# Designing a minibinder for a Rho-binding antiterminator

The target is the Rho-binding antiterminator from Chitinophagaceae bacterium.

Target sequence: METNQTEKYVPINCDFYDELEALATIGKRVNVIYQEGGSQVETAGVVRDLYAHDGIEYMKLDTGVIFRLDKLVQIDGKIPPNVC

Starting binder: SAELVNQHRKMARFLAKHARRMNEPGLREAMAERLAQLMSQPGADRIQERALEDASDADLRRFGRVAEDMLKERYPHVARRVVRAVERARRRQ

Folding the sequences together gives this model.
């Protein structure tokens, strides 16, 4: 049985985090694809915040969408590199 | 407002932390335009002063240098305002 309540968070690549931080600082409208359960969700919004809670990093969009950074599949066509 | 203070704080922290990346033309221009937008708001000078209150002296020096360099050609008036805010913040240290 998998632990379906929380998957262990694996920190994303540091250089890629810096890219996300730039987008949040600019307040850029982005198109994101992230994994939610067994499927991918595509949505758009302005990056409102990057934050950590209990060692897990999240992105918050101005639409109210929040997802874990380790579940990000693509942002504005950029694919996160493998975790370092 | 508190949100505008936070946006100025994020900008200052980003430029201080990622000074070397302001050599990237696309990023540099996007940041310059965003900072100019923030400074165009009513009361921006006072809001920026509030945002800089908690910055270290080293971060203030770095932010001021980067902001001036990236703004001076296209936004020289904004560059001067930012430098002035940094100088005021450093005097309070």
């Amino acid at each position: 049985m998998e632990t379906n309540q929380t998957e262990k968070y694996v920190p994303i690549n540091c250089d890629f985090y810096d890219e996300l931080e730039a987008l949040a600082t600019i307040g850029k409208r982005v198109n994101v694809i992230y994994q939610e359960g067994g499927s991918q969700v595509e949505t758009a919004g302005v990056v409102r915040d990057l934050y950590a809670h209990d060692g897990i990093e999240y992105m918050k969009l101005d639409t109210g969408v929040i997802f874990r950074l380790d579940k990000l599949v693509q942002i504005d066509g950029k694919i996160p590199p493998n975790v370092c | 407002s508190a949100e505008l203070v936070n946006q100025h704080r994020k900008m200052a922290r980003f430029l201080a932390k990622h000074a070397r990346r302001m050599n990237e033309p696309g990023l540099r221009e996007a940041m310059a335009e965003r900072l100019a937008q923030l400074m165009s708001q009513p009361g921006a000078d006072r809001i920026q002063e509030r945002a800089l209150e908690d910055a270290s002296d080293a971060d203030l020096r770095r932010f001021g240098r980067v902001a001036e360099d990236m703004l001076k050609e296209r936004y020289p008036h904004v560059a001067r305002r930012v430098v002035r805010a940094v100088e005021r913040a450093r005097r309070r240290q």

All structures and binding effects described here are predicted by computation, and none is measured.

## Candidate 1

If we introduce p.Met31Asn and p.Arg34Leu into the binder, the prediction is looser binding than the reference, meaning the best design so far (here, the starting sequence). Both changes sit in helix 3, where one removes a hydrophobic side chain and the other adds one. Neither design docks convincingly, so contacts cannot explain the difference.

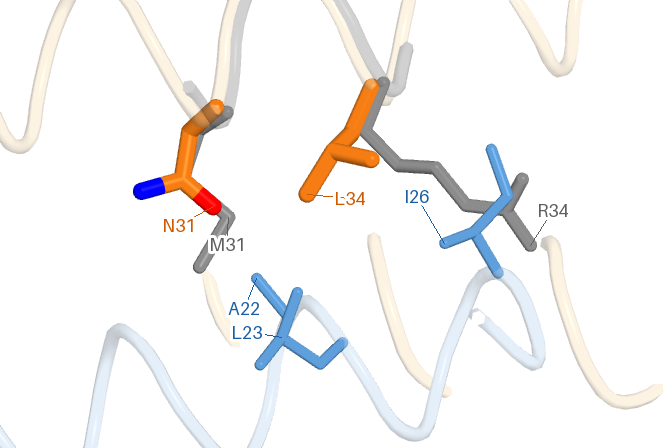
Changes p.Met31Asn and p.Arg34Leu near target Ala22, Leu23 and Ile26, with the old binder laid onto the new pose, old side chains gray, new ones orange and target residues blue. Dashes in these pictures mark polar contacts in a single prediction; a bond that most other predictions lack is treated as absent in the text.

## Candidate 2

Together, p.Leu27Ile and p.Ala30Arg likely make a looser binder than the reference. They put a beta-branched residue and a long, charged one into helix 3. The placement on the target remains uncertain, leaving no contacts to interpret.

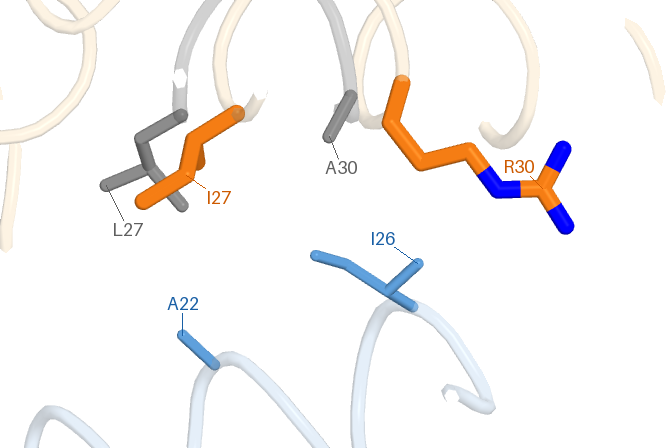
Changes p.Leu27Ile and p.Ala30Arg near target Ala22 and Ile26.

## Candidate 3

The p.Phe14Lys and p.Arg34Val variant is predicted to bind less strongly than the reference. Helix 1 trades an aromatic ring for a positive charge, while helix 3 loses a charge. Again, no reliable binding geometry emerges.

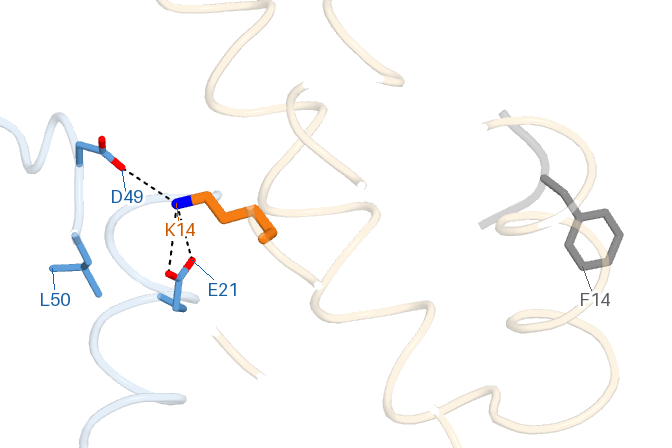
Change p.Phe14Lys near target Glu21, Asp49 and Leu50, with the old binder laid onto the new pose.

## Candidate 4

Combining p.Phe14Ala with p.Arg34Glu makes the binder bind worse in the model. The same two positions now get a small side chain and a reversed charge. With the docking unresolved, the cause is unclear, and the starting design remains the reference.

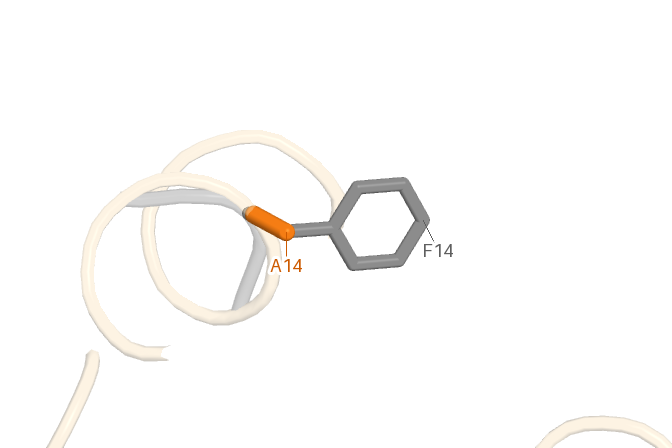
Change p.Phe14Ala, with the old binder laid onto the new pose and no target residue close enough to draw.

## Candidate 5

Against the reference, the p.Lys10Arg and p.His18Ser variant wins on predicted affinity, and a credible interface appears. From helix 1, the binder's Arg10 rests against target Ala24 and Thr25 and forms a salt bridge with Asp49, on a target strand. Ser18, in a binder loop, makes no lasting contact.

Arginine keeps lysine's charge but adds a broad, flat group well suited to pairing with a carboxylate. That makes it the plausible contributor, although this pair does not isolate it. Both changes carry forward.

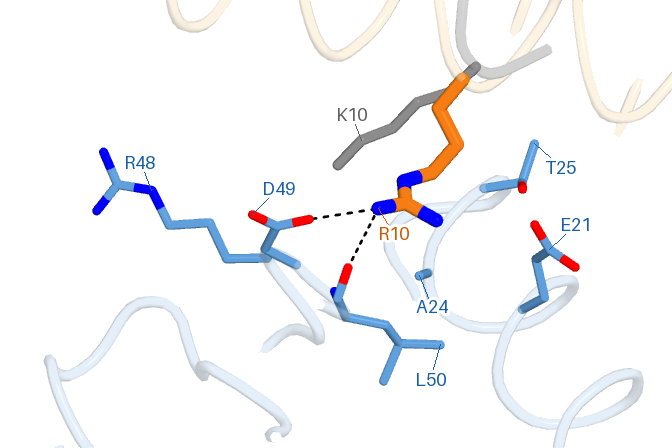
Change p.Lys10Arg with target Ala24, Thr25 and Asp49 among its neighbors.

## Candidate 6

If we introduce p.Asn6Lys and p.Arg10Glu, both in helix 1, we can expect far looser binding. The model no longer places the binder reliably. Asn6 had no stable target contact, whereas Arg10 paired with target Asp49, so putting a negative charge opposite that aspartate is the likelier cause.

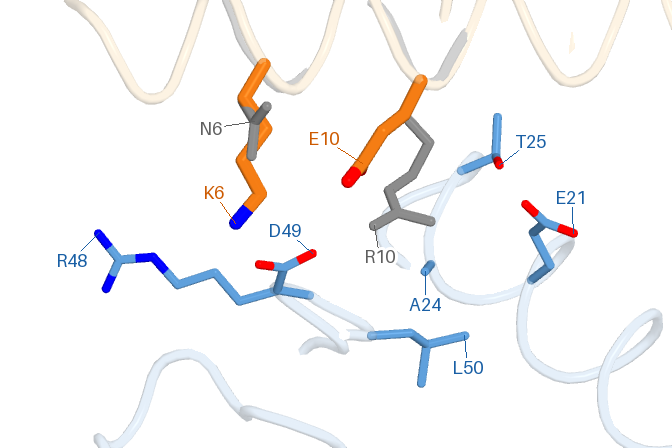
Changes p.Asn6Lys and p.Arg10Glu, laid onto the earlier design's pose near target Ala24, Thr25 and Asp49.

## Candidate 7

The pair p.Phe14Met and p.Arg21Asn likely yields a looser binder than the reference. Met14 covers the same target residues as the phenylalanine: Glu21, Ala22 and Thr25. In helix 2, the binder's Arg21 had a salt bridge with target Glu19, while Asn21 only grazes Asp18.

Binder Lys17 gains salt bridges with target Asp18 and Glu21, apparently without making up the difference. The cost could lie in the lost ring, the shorter side chain at 21, or both.

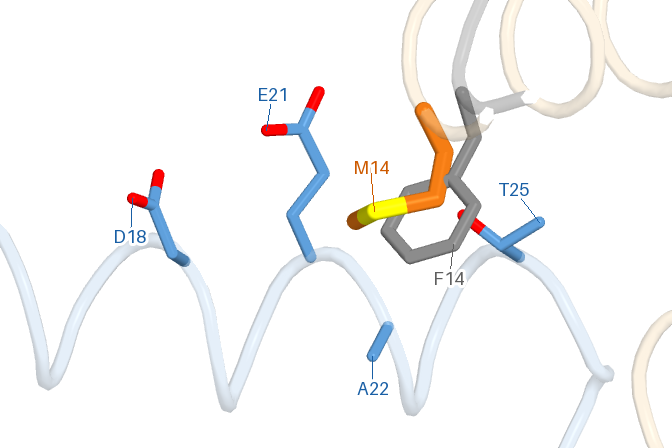
Change p.Phe14Met near target Asp18, Glu21, Ala22 and Thr25.

## Candidate 8

The p.Ser18His and p.Arg34Lys variant is predicted to bind more strongly than the reference. Unlike serine, the restored His18 reaches the target, leaning on Asp18 and hydrogen bonding to Glu21. Lys34 lies against target Ile26, as the arginine did, and binder Lys17 gains salt bridges with target Asp18 and Glu21.

Histidine can both pack and donate a hydrogen bond, which may suit this acidic patch, though the changes are not tested separately. Both are kept.

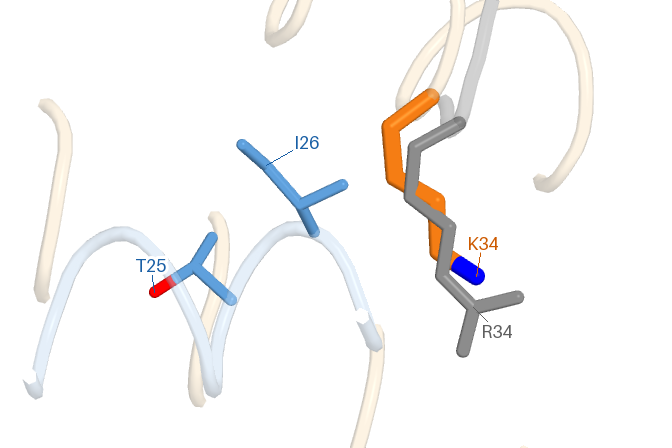
Change p.Arg34Lys beside target Thr25 and Ile26.

## Candidate 9

With p.Asn6Gly and p.Arg80Glu, the binder binds better in the prediction. Neither position, in helices 1 and 6 respectively, holds a contact with the target before or after. Elsewhere, binder Lys34 gains a hydrogen bond to the backbone of target Ile26, and Lys17 loses its bridge to target Asp18. Any benefit seems indirect. This becomes the reference.

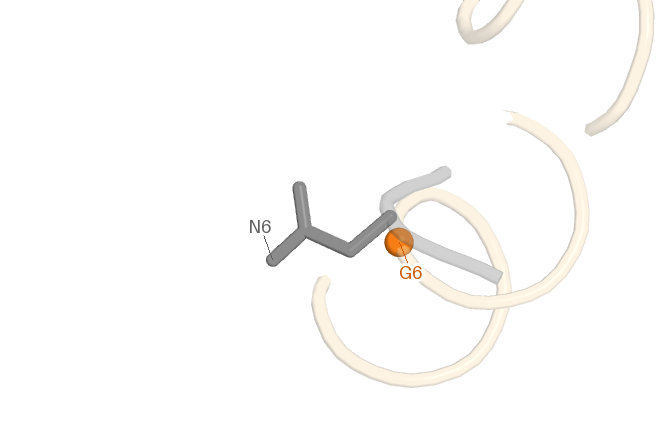
Change p.Asn6Gly, with no target residue close enough to draw.

## Candidate 10

Against the reference, the p.Arg10Val and p.Phe14Tyr variant loses heavily on predicted affinity. The short, neutral Val10 touches target Thr25 but gives up Ala24 and the Asp49 salt bridge. Tyr14 keeps the phenylalanine's contacts, while binder Lys34 loses its backbone hydrogen bond. The missing arginine is the obvious suspect, but tyrosine's added hydroxyl may also matter.

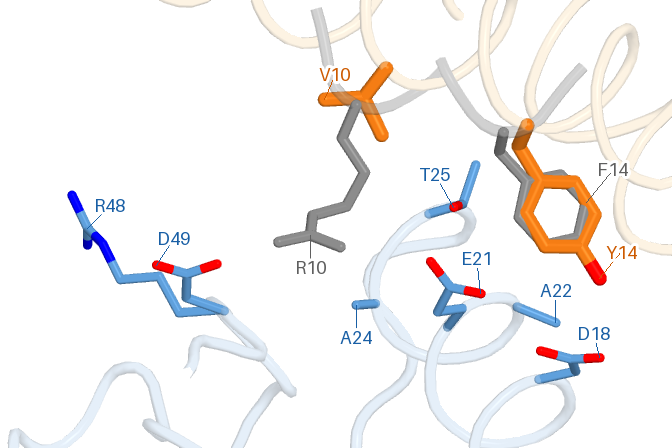
Changes p.Arg10Val and p.Phe14Tyr near target Glu21, Ala22, Ala24, Thr25 and Asp49.

## Candidate 11

If we introduce p.Arg10Leu alone, the model shows looser binding. Leucine still meets target Ala24 but loses Thr25 and cannot form a salt bridge with Asp49. Binder Lys17 picks up some packing against target Glu21. This single change suggests that hydrophobic bulk cannot replace arginine's reach and charge.

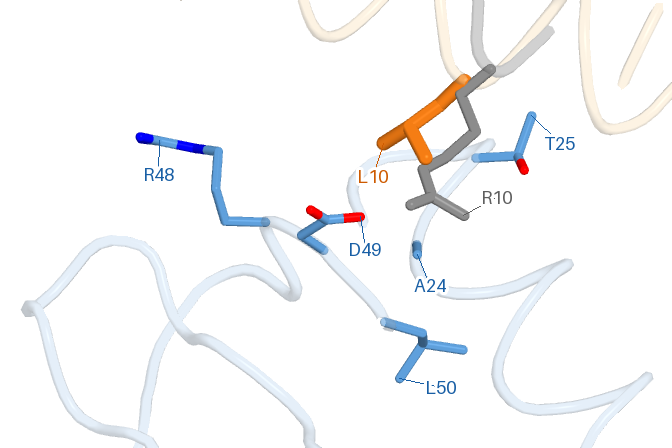
Change p.Arg10Leu near target Ala24, Thr25 and Asp49.

## Candidate 12

On its own, p.Arg10Tyr likely makes a far looser binder than the reference. Tyr10 looks well connected: it packs against target Ala24, Thr25 and Asp49, and hydrogen bonds to Asp49 and the Leu50 backbone. Binder Lys17 also regains its bridge to target Asp18.

However, the salt bridge at position 10 is gone, and binder Ala30 loses touch with target Ile26. Neutral hydrogen bonds seem a poor substitute for the charge pair, and the rigid ring may disturb how the binder sits.

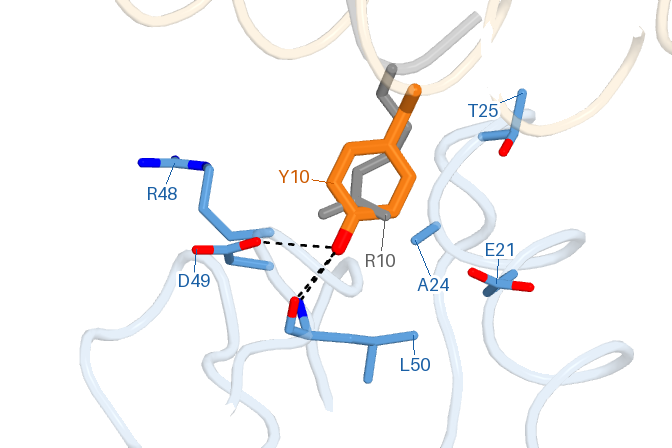
Change p.Arg10Tyr near target Ala24, Thr25, Asp49 and Leu50.

## Candidate 13

The p.Pro42Glu variant is predicted to bind about as strongly as the reference. Neither proline nor glutamate engages the target from this binder loop, which fits the lack of effect. The change is not kept.

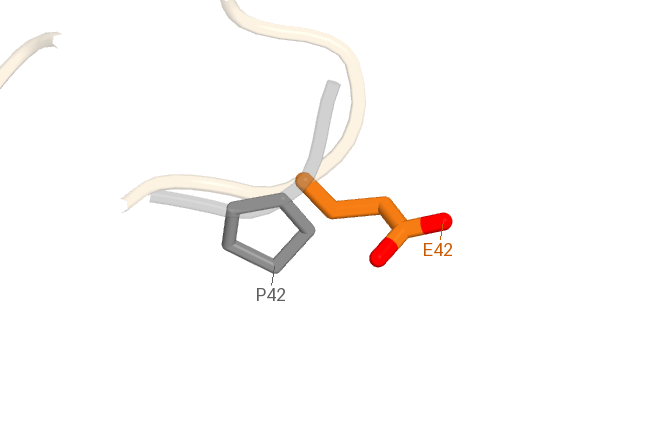
Change p.Pro42Glu, with no target residue close enough to draw.

## Candidate 14

Adding p.His18Lys and p.Ala30Leu makes the binder bind worse in the model. Lys18 stays against target Asp18 and forms a salt bridge with it, but histidine's hydrogen bond to target Glu21 disappears, as does binder Lys17's bridge to that residue. In helix 3, Leu30 touches target Ile26 just as alanine did. Releasing Glu21 may cost more than the new bridge returns, or leucine may be too bulky.

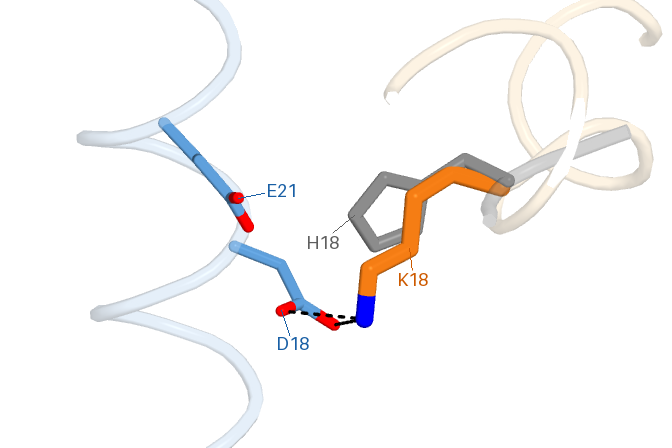
Change p.His18Lys beside target Asp18 and Glu21.

## Candidate 15

Against the reference, the p.Glu3Asp and p.Arg10Tyr variant loses by a wide margin on predicted affinity. In helix 1, the shorter Asp3 preserves glutamate's salt bridge with target Arg48. Tyr10 again trades the Asp49 salt bridge for hydrogen bonds to Asp49 and the Leu50 backbone, this time packing only against Ala24. Binder Ala30 again leaves target Ile26. Candidate 12 suggests that tyrosine alone is enough to explain the drop.

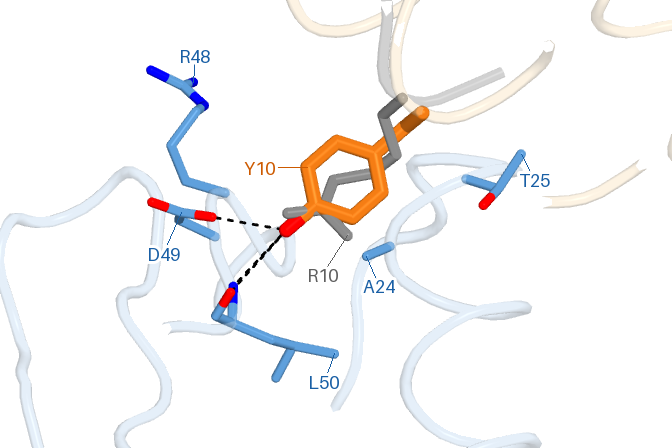
Change p.Arg10Tyr near target Ala24, Thr25, Arg48, Asp49 and Leu50.

## Candidate 16

If we introduce p.Val5Ala and p.Glu80Arg, we can expect looser binding. The first trims a side chain in helix 1, and the second restores the original charge in helix 6. Neither position has a persistent target contact in either design, so the interface offers no explanation.

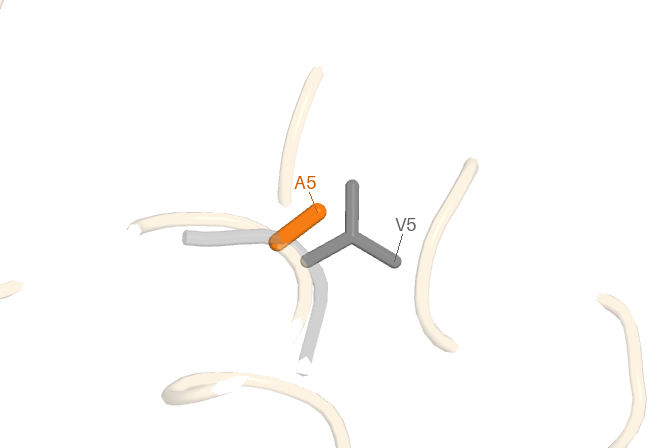
Change p.Val5Ala, with no target residue close enough to draw.

## Candidate 17

Together, p.Phe14Asn and p.Met31Phe likely make a far looser binder than the reference. Asn14 replaces the ring's packing across target Glu21, Ala22 and Thr25 with a hydrogen bond to Thr25. Phe31 meets target Ala22, Thr25 and Ile26, as methionine did.

Binder Arg10 gains a bridge to target Glu21, but Lys17 and His18 lose their bonds to it, and Lys34 loses its backbone hydrogen bond. Removing one ring and adding another nearby may unsettle the whole contact surface.

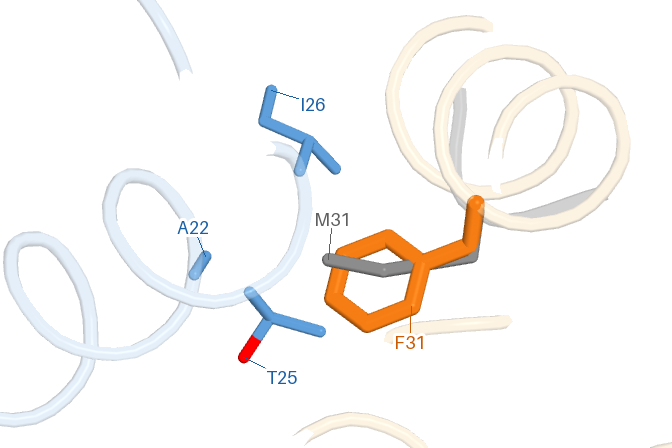
Change p.Met31Phe against target Ala22, Thr25 and Ile26.

## Candidate 18

The p.Arg21Met variant is predicted to bind more strongly than the reference. The binder gives up its salt bridge with target Glu19, and Met21 instead lies against target Asp18. Binder Leu27 also comes into contact with target Ala22.

Exposed salt bridges often contribute little, and a long, flexible, nonpolar side chain may let the helices settle more snugly. That would fit the shorter, polar asparagine only grazing Asp18 in candidate 7. The change is kept.

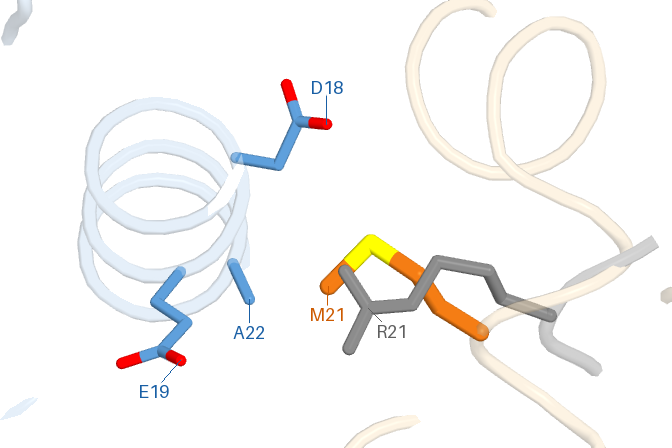
Change p.Arg21Met near target Asp18, Glu19 and Ala22.

## The resulting design

Candidate 18 is the best overall, with a confidently modelled interface and far better predicted binding than the start. It carries p.Asn6Gly, p.Lys10Arg, p.Arg21Met, p.Arg34Lys and p.Arg80Glu.

Final binder: SAELVGQHRRMARFLAKHARMMNEPGLREAMAEKLAQLMSQPGADRIQERALEDASDADLRRFGRVAEDMLKERYPHVAERVVRAVERARRRQ

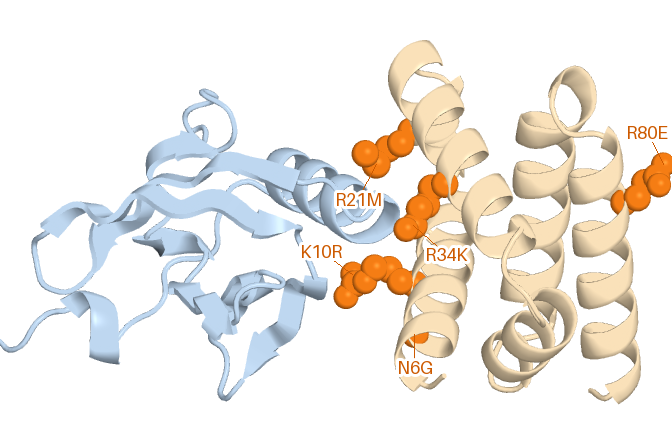
The whole final complex, with the target pale blue, the binder pale orange and side chains that differ from the start shown as orange spheres.

## What this target wants

The predictions favor a binder that covers the target helix from Asp18 to Ile26 and reaches across to Asp49. The clearest preference is arginine at binder position 10, which combines packing on target Ala24 and Thr25 with a salt bridge to Asp49. Leucine and tyrosine each do worse as single changes, and the variants carrying valine or glutamate do far worse.

Around target Ala22, Thr25 and Ile26, the favored surface is largely nonpolar: binder Met11, Phe14, Leu27, Ala30 and Met31, with Lys34 alongside. Every candidate that replaces Phe14 fares worse, although each also carries a second change.

At the acidic end of the patch, the predictions favor binder Lys17 and His18 bonding to target Glu21, and methionine at position 21 lying against target Asp18. Avoid losing the arginine at 10, making the nonpolar center polar, or assuming that another salt bridge or hydrogen bond will improve predicted binding.